User: How does a nanobody grip a surface that mixes greasy side chains with a cluster of negative charges? The target is a RelE/ParE family toxin from a type II toxin-antitoxin system of Planctomycetota.

Target sequence: MAQLRWSLQAAQDLEDICEFLARNSPQFACVFAQRAMTIIESIPDQPRLGSIVPEYNRPELRERLLYNYRIIYRLHGETVQIVTITHGARLLASDLLSEDG

Starting nanobody: QVQLVESGGGLVQPGGSLRLSCAASGFTDNIGTMGWFRQDPGKEREFVAALDLRDGSTAYADSVKGRFTISRDNAKNTLYLQMNNPKPEDTAVYYCARSIGRLGRLLLRLFLYWGQGTQVTVSS

Advisor: It has to cover nonpolar groups without leaving charges buried and unpaired. The toxin offers W6 on a strand, L8, L14 and M37 on helices, and the acidic E15, D16 and E19. Numbering is sequential along each chain, not by an antibody scheme. The structures and binding effects here may be plausible, but all are computed and none is measured.

User: What does R54L do? In the binder's CDR2, R54 lies against target L8.

Advisor: The mutant is a better predicted binder and becomes the best design so far. L54 still meets L8, probably a more natural partner for leucine than for charged arginine. The binder also repositions: its D29 gains a hydrogen bond to the backbone of target W6, while its L106 lets go of target E19.

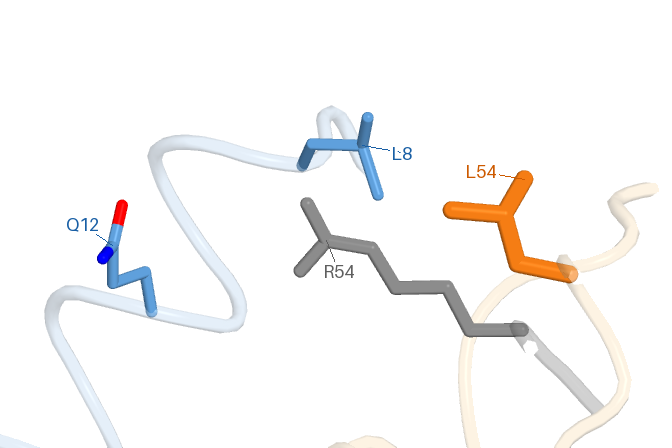
R54L near target L8 and Q12, with the old side chain gray, the new one orange and target residues blue. Here and below, any dashes link polar atoms that lie close in one sampled model; the text follows the consensus of the predictions, so the two can differ.

User: What about L110V in CDR3? In this pose, binder L110 rests on target L14 and E15.

Advisor: It comes out far behind in the prediction. V110 touches target A33 instead, the binder moves, and its D29 loses the hydrogen bond. Valine may be too short to hold the loop where leucine does.

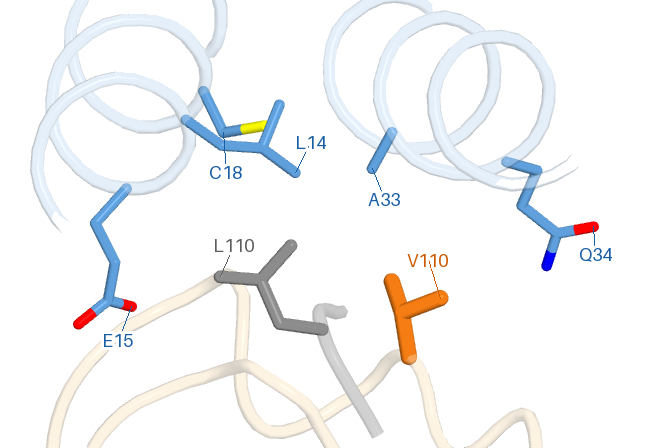
L110V with target L14, E15, C18, A33 and Q34.

User: And I100V? Binder I100, in CDR3, contacts target W6, A11, L14 and M37.

Advisor: This mutant is more likely to bind, by the model, and is carried forward along with R54L. V100 keeps only W6, but binder T28 gains a hydrogen bond to the backbone of target L4. A slightly smaller side chain may let CDR1 settle against the strand.

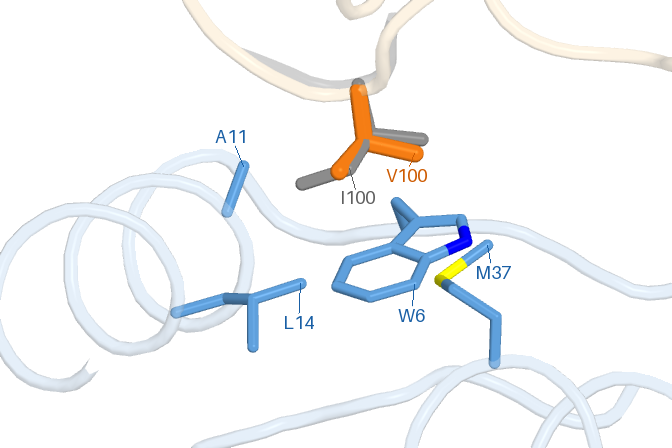
I100V with target W6, A11, L14 and M37.

User: How does I31M+L54V fare? Binder I31, in CDR1, touches target W6 and L8, and L54 shares L8.

Advisor: It is a much poorer predicted binder, with no reliable placement on the toxin. Flexible methionine and shorter valine could each loosen the fit around L8, but their effects cannot be separated.

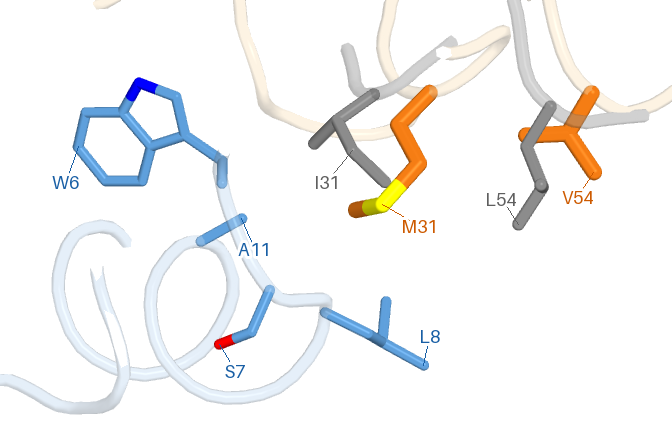
I31M+L54V with target W6, S7, L8 and A11.

User: Suppose the changes are I31Y+L110R, replacing the binder side chains on target W6 and L8 and on L14 and E15.

Advisor: The prediction puts this mutant far behind and cannot settle on a complex. Tyrosine may crowd W6, or arginine may bring charge too close to L14. Either or both could be responsible.

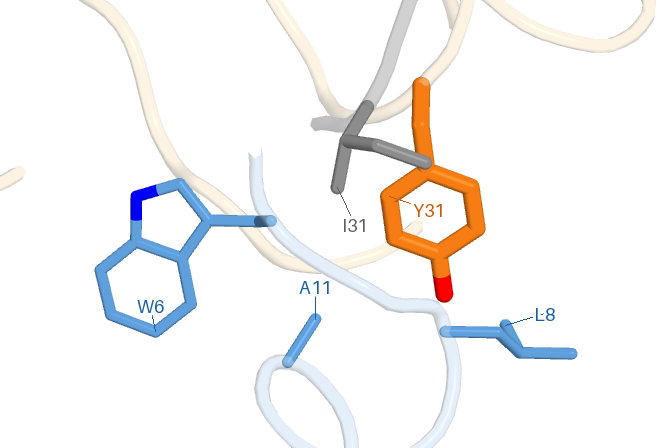
I31Y with target W6, L8 and A11.

User: What happens with R102K? Binder R102, in CDR3, hydrogen-bonds to target E15 through its own backbone.

Advisor: By the model, the mutant is far less likely to bind. K102 keeps that bond and the positive charge, although binder L54 loses target L8. The contacts do not really explain so large a drop.

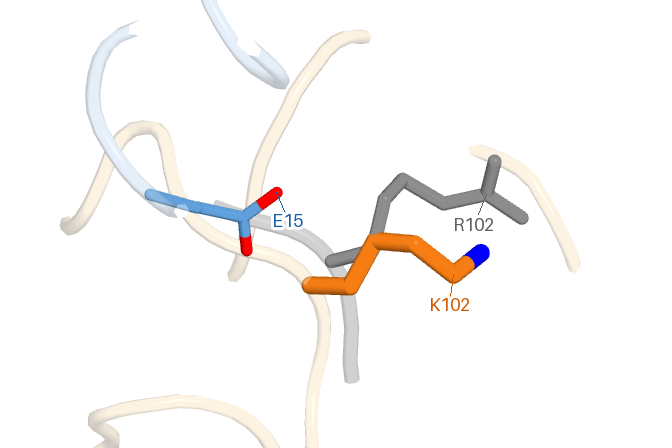
R102K beside target E15.

User: And R105W? Binder R105, also in CDR3, forms salt bridges with target E15, D16 and E19.

Advisor: That gives a much poorer predicted binder, with no dependable pose. Tryptophan is bulky and neutral, so it presumably leaves the acidic cluster without its counter-charge.

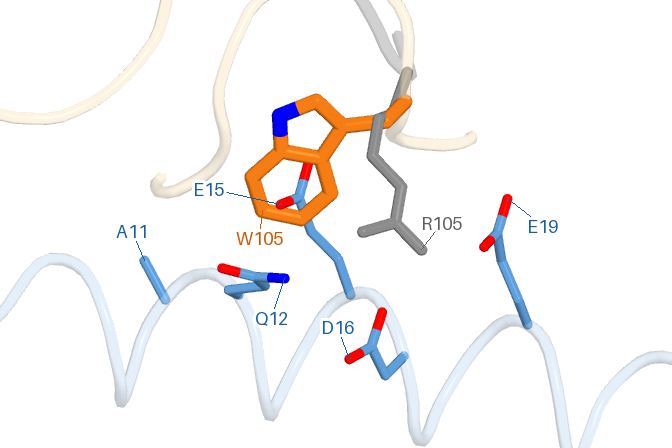
R105W laid onto the earlier design's pose, with target A11, Q12, E15, D16 and E19.

User: What about D29R+R109S? Binder D29 bonds to the backbone of target W6, and R109 lies against target A29 and C30.

Advisor: The pair falls far behind in the prediction, and its position on the toxin is uncertain. Arginine's side chain cannot accept a hydrogen bond as aspartate's does, and serine has little of arginine's reach. Neither change can be singled out.

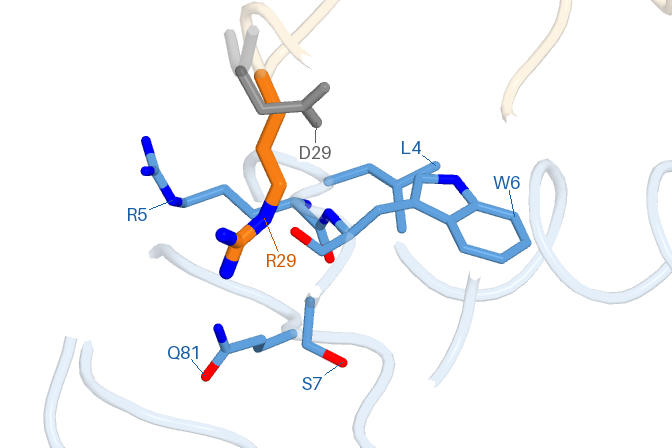
D29R laid onto the earlier design's pose, with target L4, R5, W6, S7 and Q81.

User: How does I31T do, in place of the isoleucine against target W6 and L8?

Advisor: It is far less likely to bind, by the model, which finds no convincing arrangement. Threonine keeps the branching but is smaller and polar. This change stands alone, suggesting that the patch needs isoleucine's nonpolar shape, which would also fit the methionine and tyrosine results.

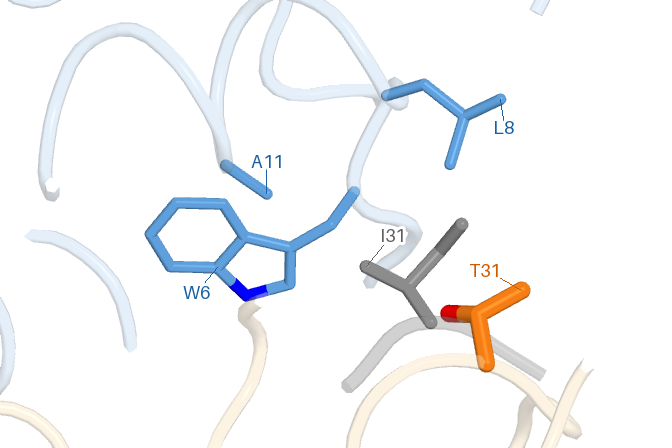
I31T with target W6, L8 and A11.

User: What of L110F, replacing the binder leucine on target L14 and E15?

Advisor: The mutant is a much poorer predicted binder. F110 meets target C30 instead, the binder is displaced, and its D29 loses the bond to W6. Since valine also moves the binder, this spot seems to need leucine's shape, beyond simple greasiness.

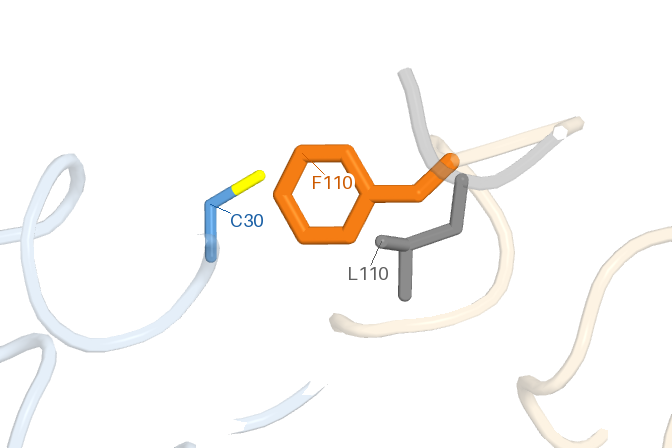
L110F near target C30, with the old binder laid onto the new pose.

User: And R105K+L107N? Binder R105 pairs with target E15, D16 and E19, while L107 leans on E15 and E19.

Advisor: It comes out far behind in the prediction. K105 keeps salt bridges to D16 and E19 but not E15, and N107 only grazes E15, C18 and E19. The cost could lie in losing arginine's broad charged tip, leucine's nonpolar cover, or both.

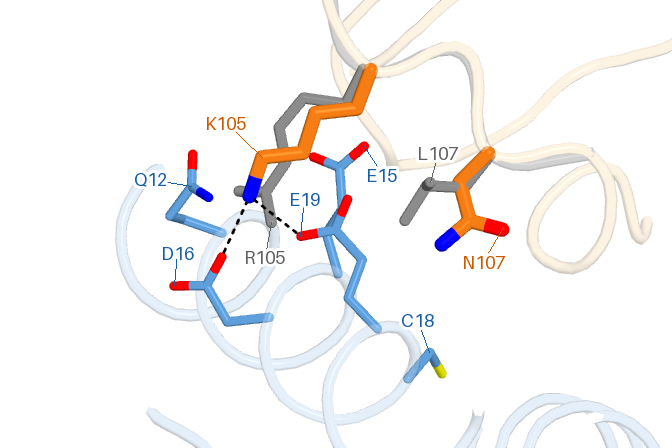
R105K+L107N with target Q12, E15, D16, C18 and E19.

User: What does V100A do? Binder V100 sits against target W6.

Advisor: The model rates it far less likely to bind and cannot place it with confidence. Alanine probably leaves a gap beside W6. Valine appears to be the best fit of the sizes tried, with isoleucine workable.

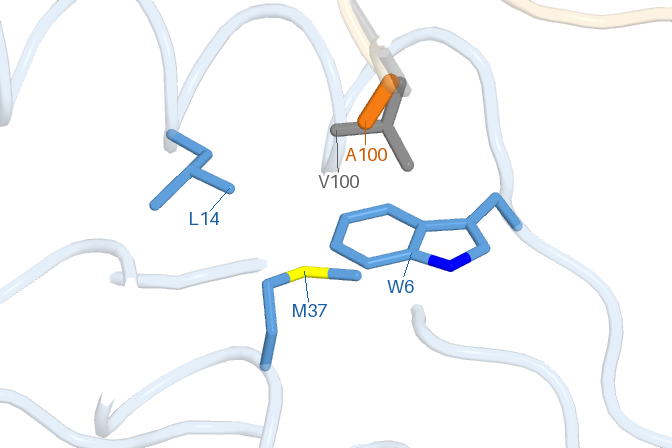
V100A laid onto the earlier design's pose, with target W6, L14 and M37.

User: How about G104R+L112Y in CDR3? Binder G104 has no consistent target contact, and L112 touches target A33, Q34 and M37.

Advisor: This mutant comes out ahead in the prediction, so both changes join the best design so far. Y112 lies on Q34 and M37, while R104 finds no lasting partner. Binder V100 now reaches target M37, and R109 reaches C18. The ring may cover the helix better, or the extra charge may suit the acidic surface, but neither change is tested alone.

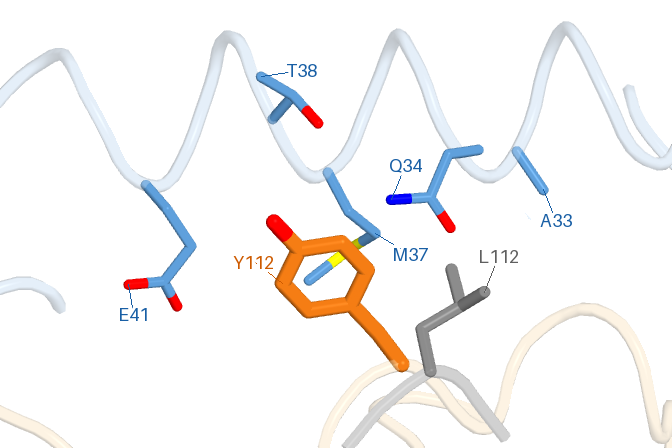
L112Y with target A33, Q34, M37, T38 and E41.

User: What follows from R102K+Y112F? Binder R102 has its backbone bond to target E15, and Y112 covers Q34 and M37.

Advisor: The result is a much poorer predicted binder. K102 keeps the bond, and F112 keeps Q34 and M37 and adds A33. R102K is already costly alone, so this says little about the tyrosine's hydroxyl.

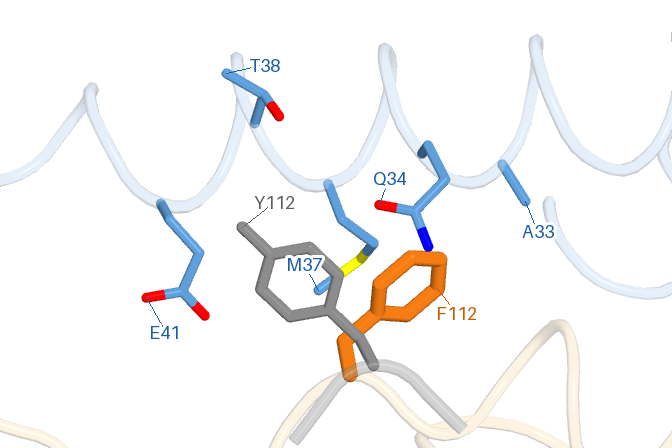
Y112F with target A33, Q34, M37, T38 and E41.

User: And G101A+Y112H? Binder G101 just brushes target E15, and Y112 rests on Q34 and M37.

Advisor: By the model, it is far less likely to bind. A101 presses on E15, and H112 keeps only M37. Binder V100, L107 and R109 lose target M37, E15 and C18 respectively. The added methyl may push the loop away, or the smaller ring may support it less well.

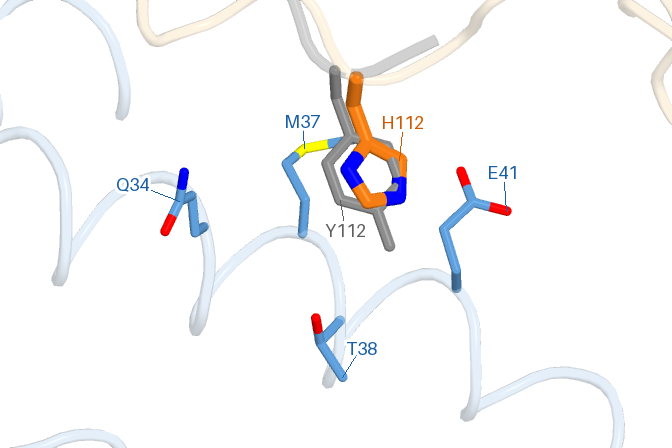
Y112H with target Q34, M37, T38 and E41.

User: What about D29F+Y112I? Binder D29 bonds to the backbone of target W6, with Y112 again on Q34 and M37.

Advisor: The prediction leaves it far behind. F29 makes no stable contact, and binder T28 loses target Q3 and its bond to L4. I112 touches A33, Q34 and M37, though binder R109 loses C18. A loosened hold on the strand is a plausible cause, but Y112I may contribute.

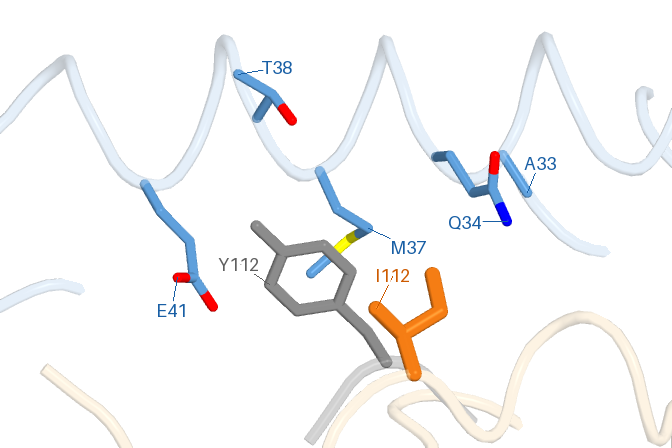
Y112I with target A33, Q34, M37, T38 and E41.

User: How does R105W fare now that R104 sits next door? R105 still pairs with target E15, D16 and E19.

Advisor: It is again a much poorer predicted binder, with no trustworthy pose. The neighbouring arginine apparently cannot stand in, suggesting that the charge has to be precisely placed.

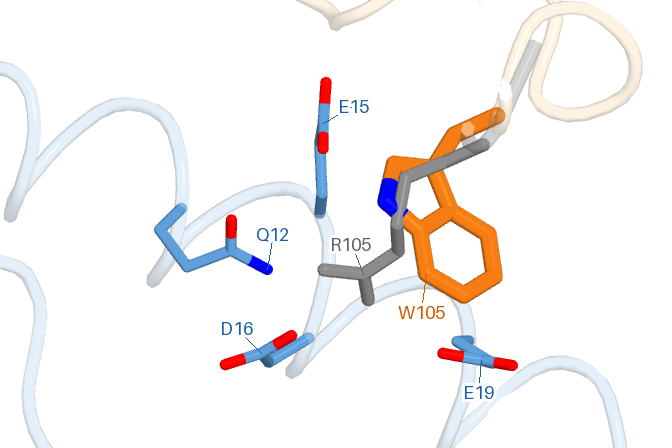
R105W with target Q12, E15, D16 and E19.

User: Which design is best overall, and what does this target want?

Advisor: The best carries R54L+I100V+G104R+L112Y. It is a far better predicted binder than the start, with a confidently modelled interface.

Final nanobody: QVQLVESGGGLVQPGGSLRLSCAASGFTDNIGTMGWFRQDPGKEREFVAALDLLDGSTAYADSVKGRFTISRDNAKNTLYLQMNNPKPEDTAVYYCARSVGRLRRLLLRLFYYWGQGTQVTVSS

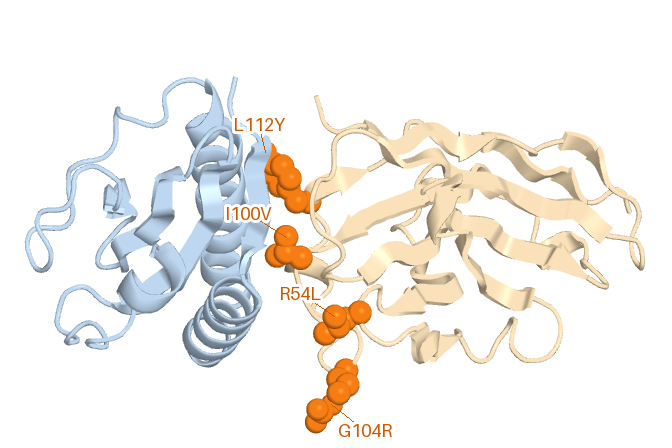
The final complex, with the target pale blue, the binder pale orange and side chains that differ from the start as orange spheres.

The predictions favor closely fitted nonpolar side chains on the greasy patches: binder I31 on target W6 and L8, L54 on L8, V100 on W6 and M37, and L110 on L14 and E15. Along the target's strand, they favor hydrogen bonds from binder T28 and D29 to the backbone of L4 and W6.

At the acidic E15, D16 and E19, they favor arginine at binder 105, with L107 alongside and R102 bonding through its backbone. Binder R109 lies over target C18, A29 and C30, Y112 covers Q34 and M37, and Y113 hydrogen-bonds to E41. The support for Y112 and R104 applies only to the pair.

The predictions argue against a small polar residue at binder 31, alanine at 100, a shorter or aromatic residue at 110, and tryptophan in place of the charge at 105. Even lysine for arginine at 102 is disfavored, so similar chemistry does not guarantee a similar fit.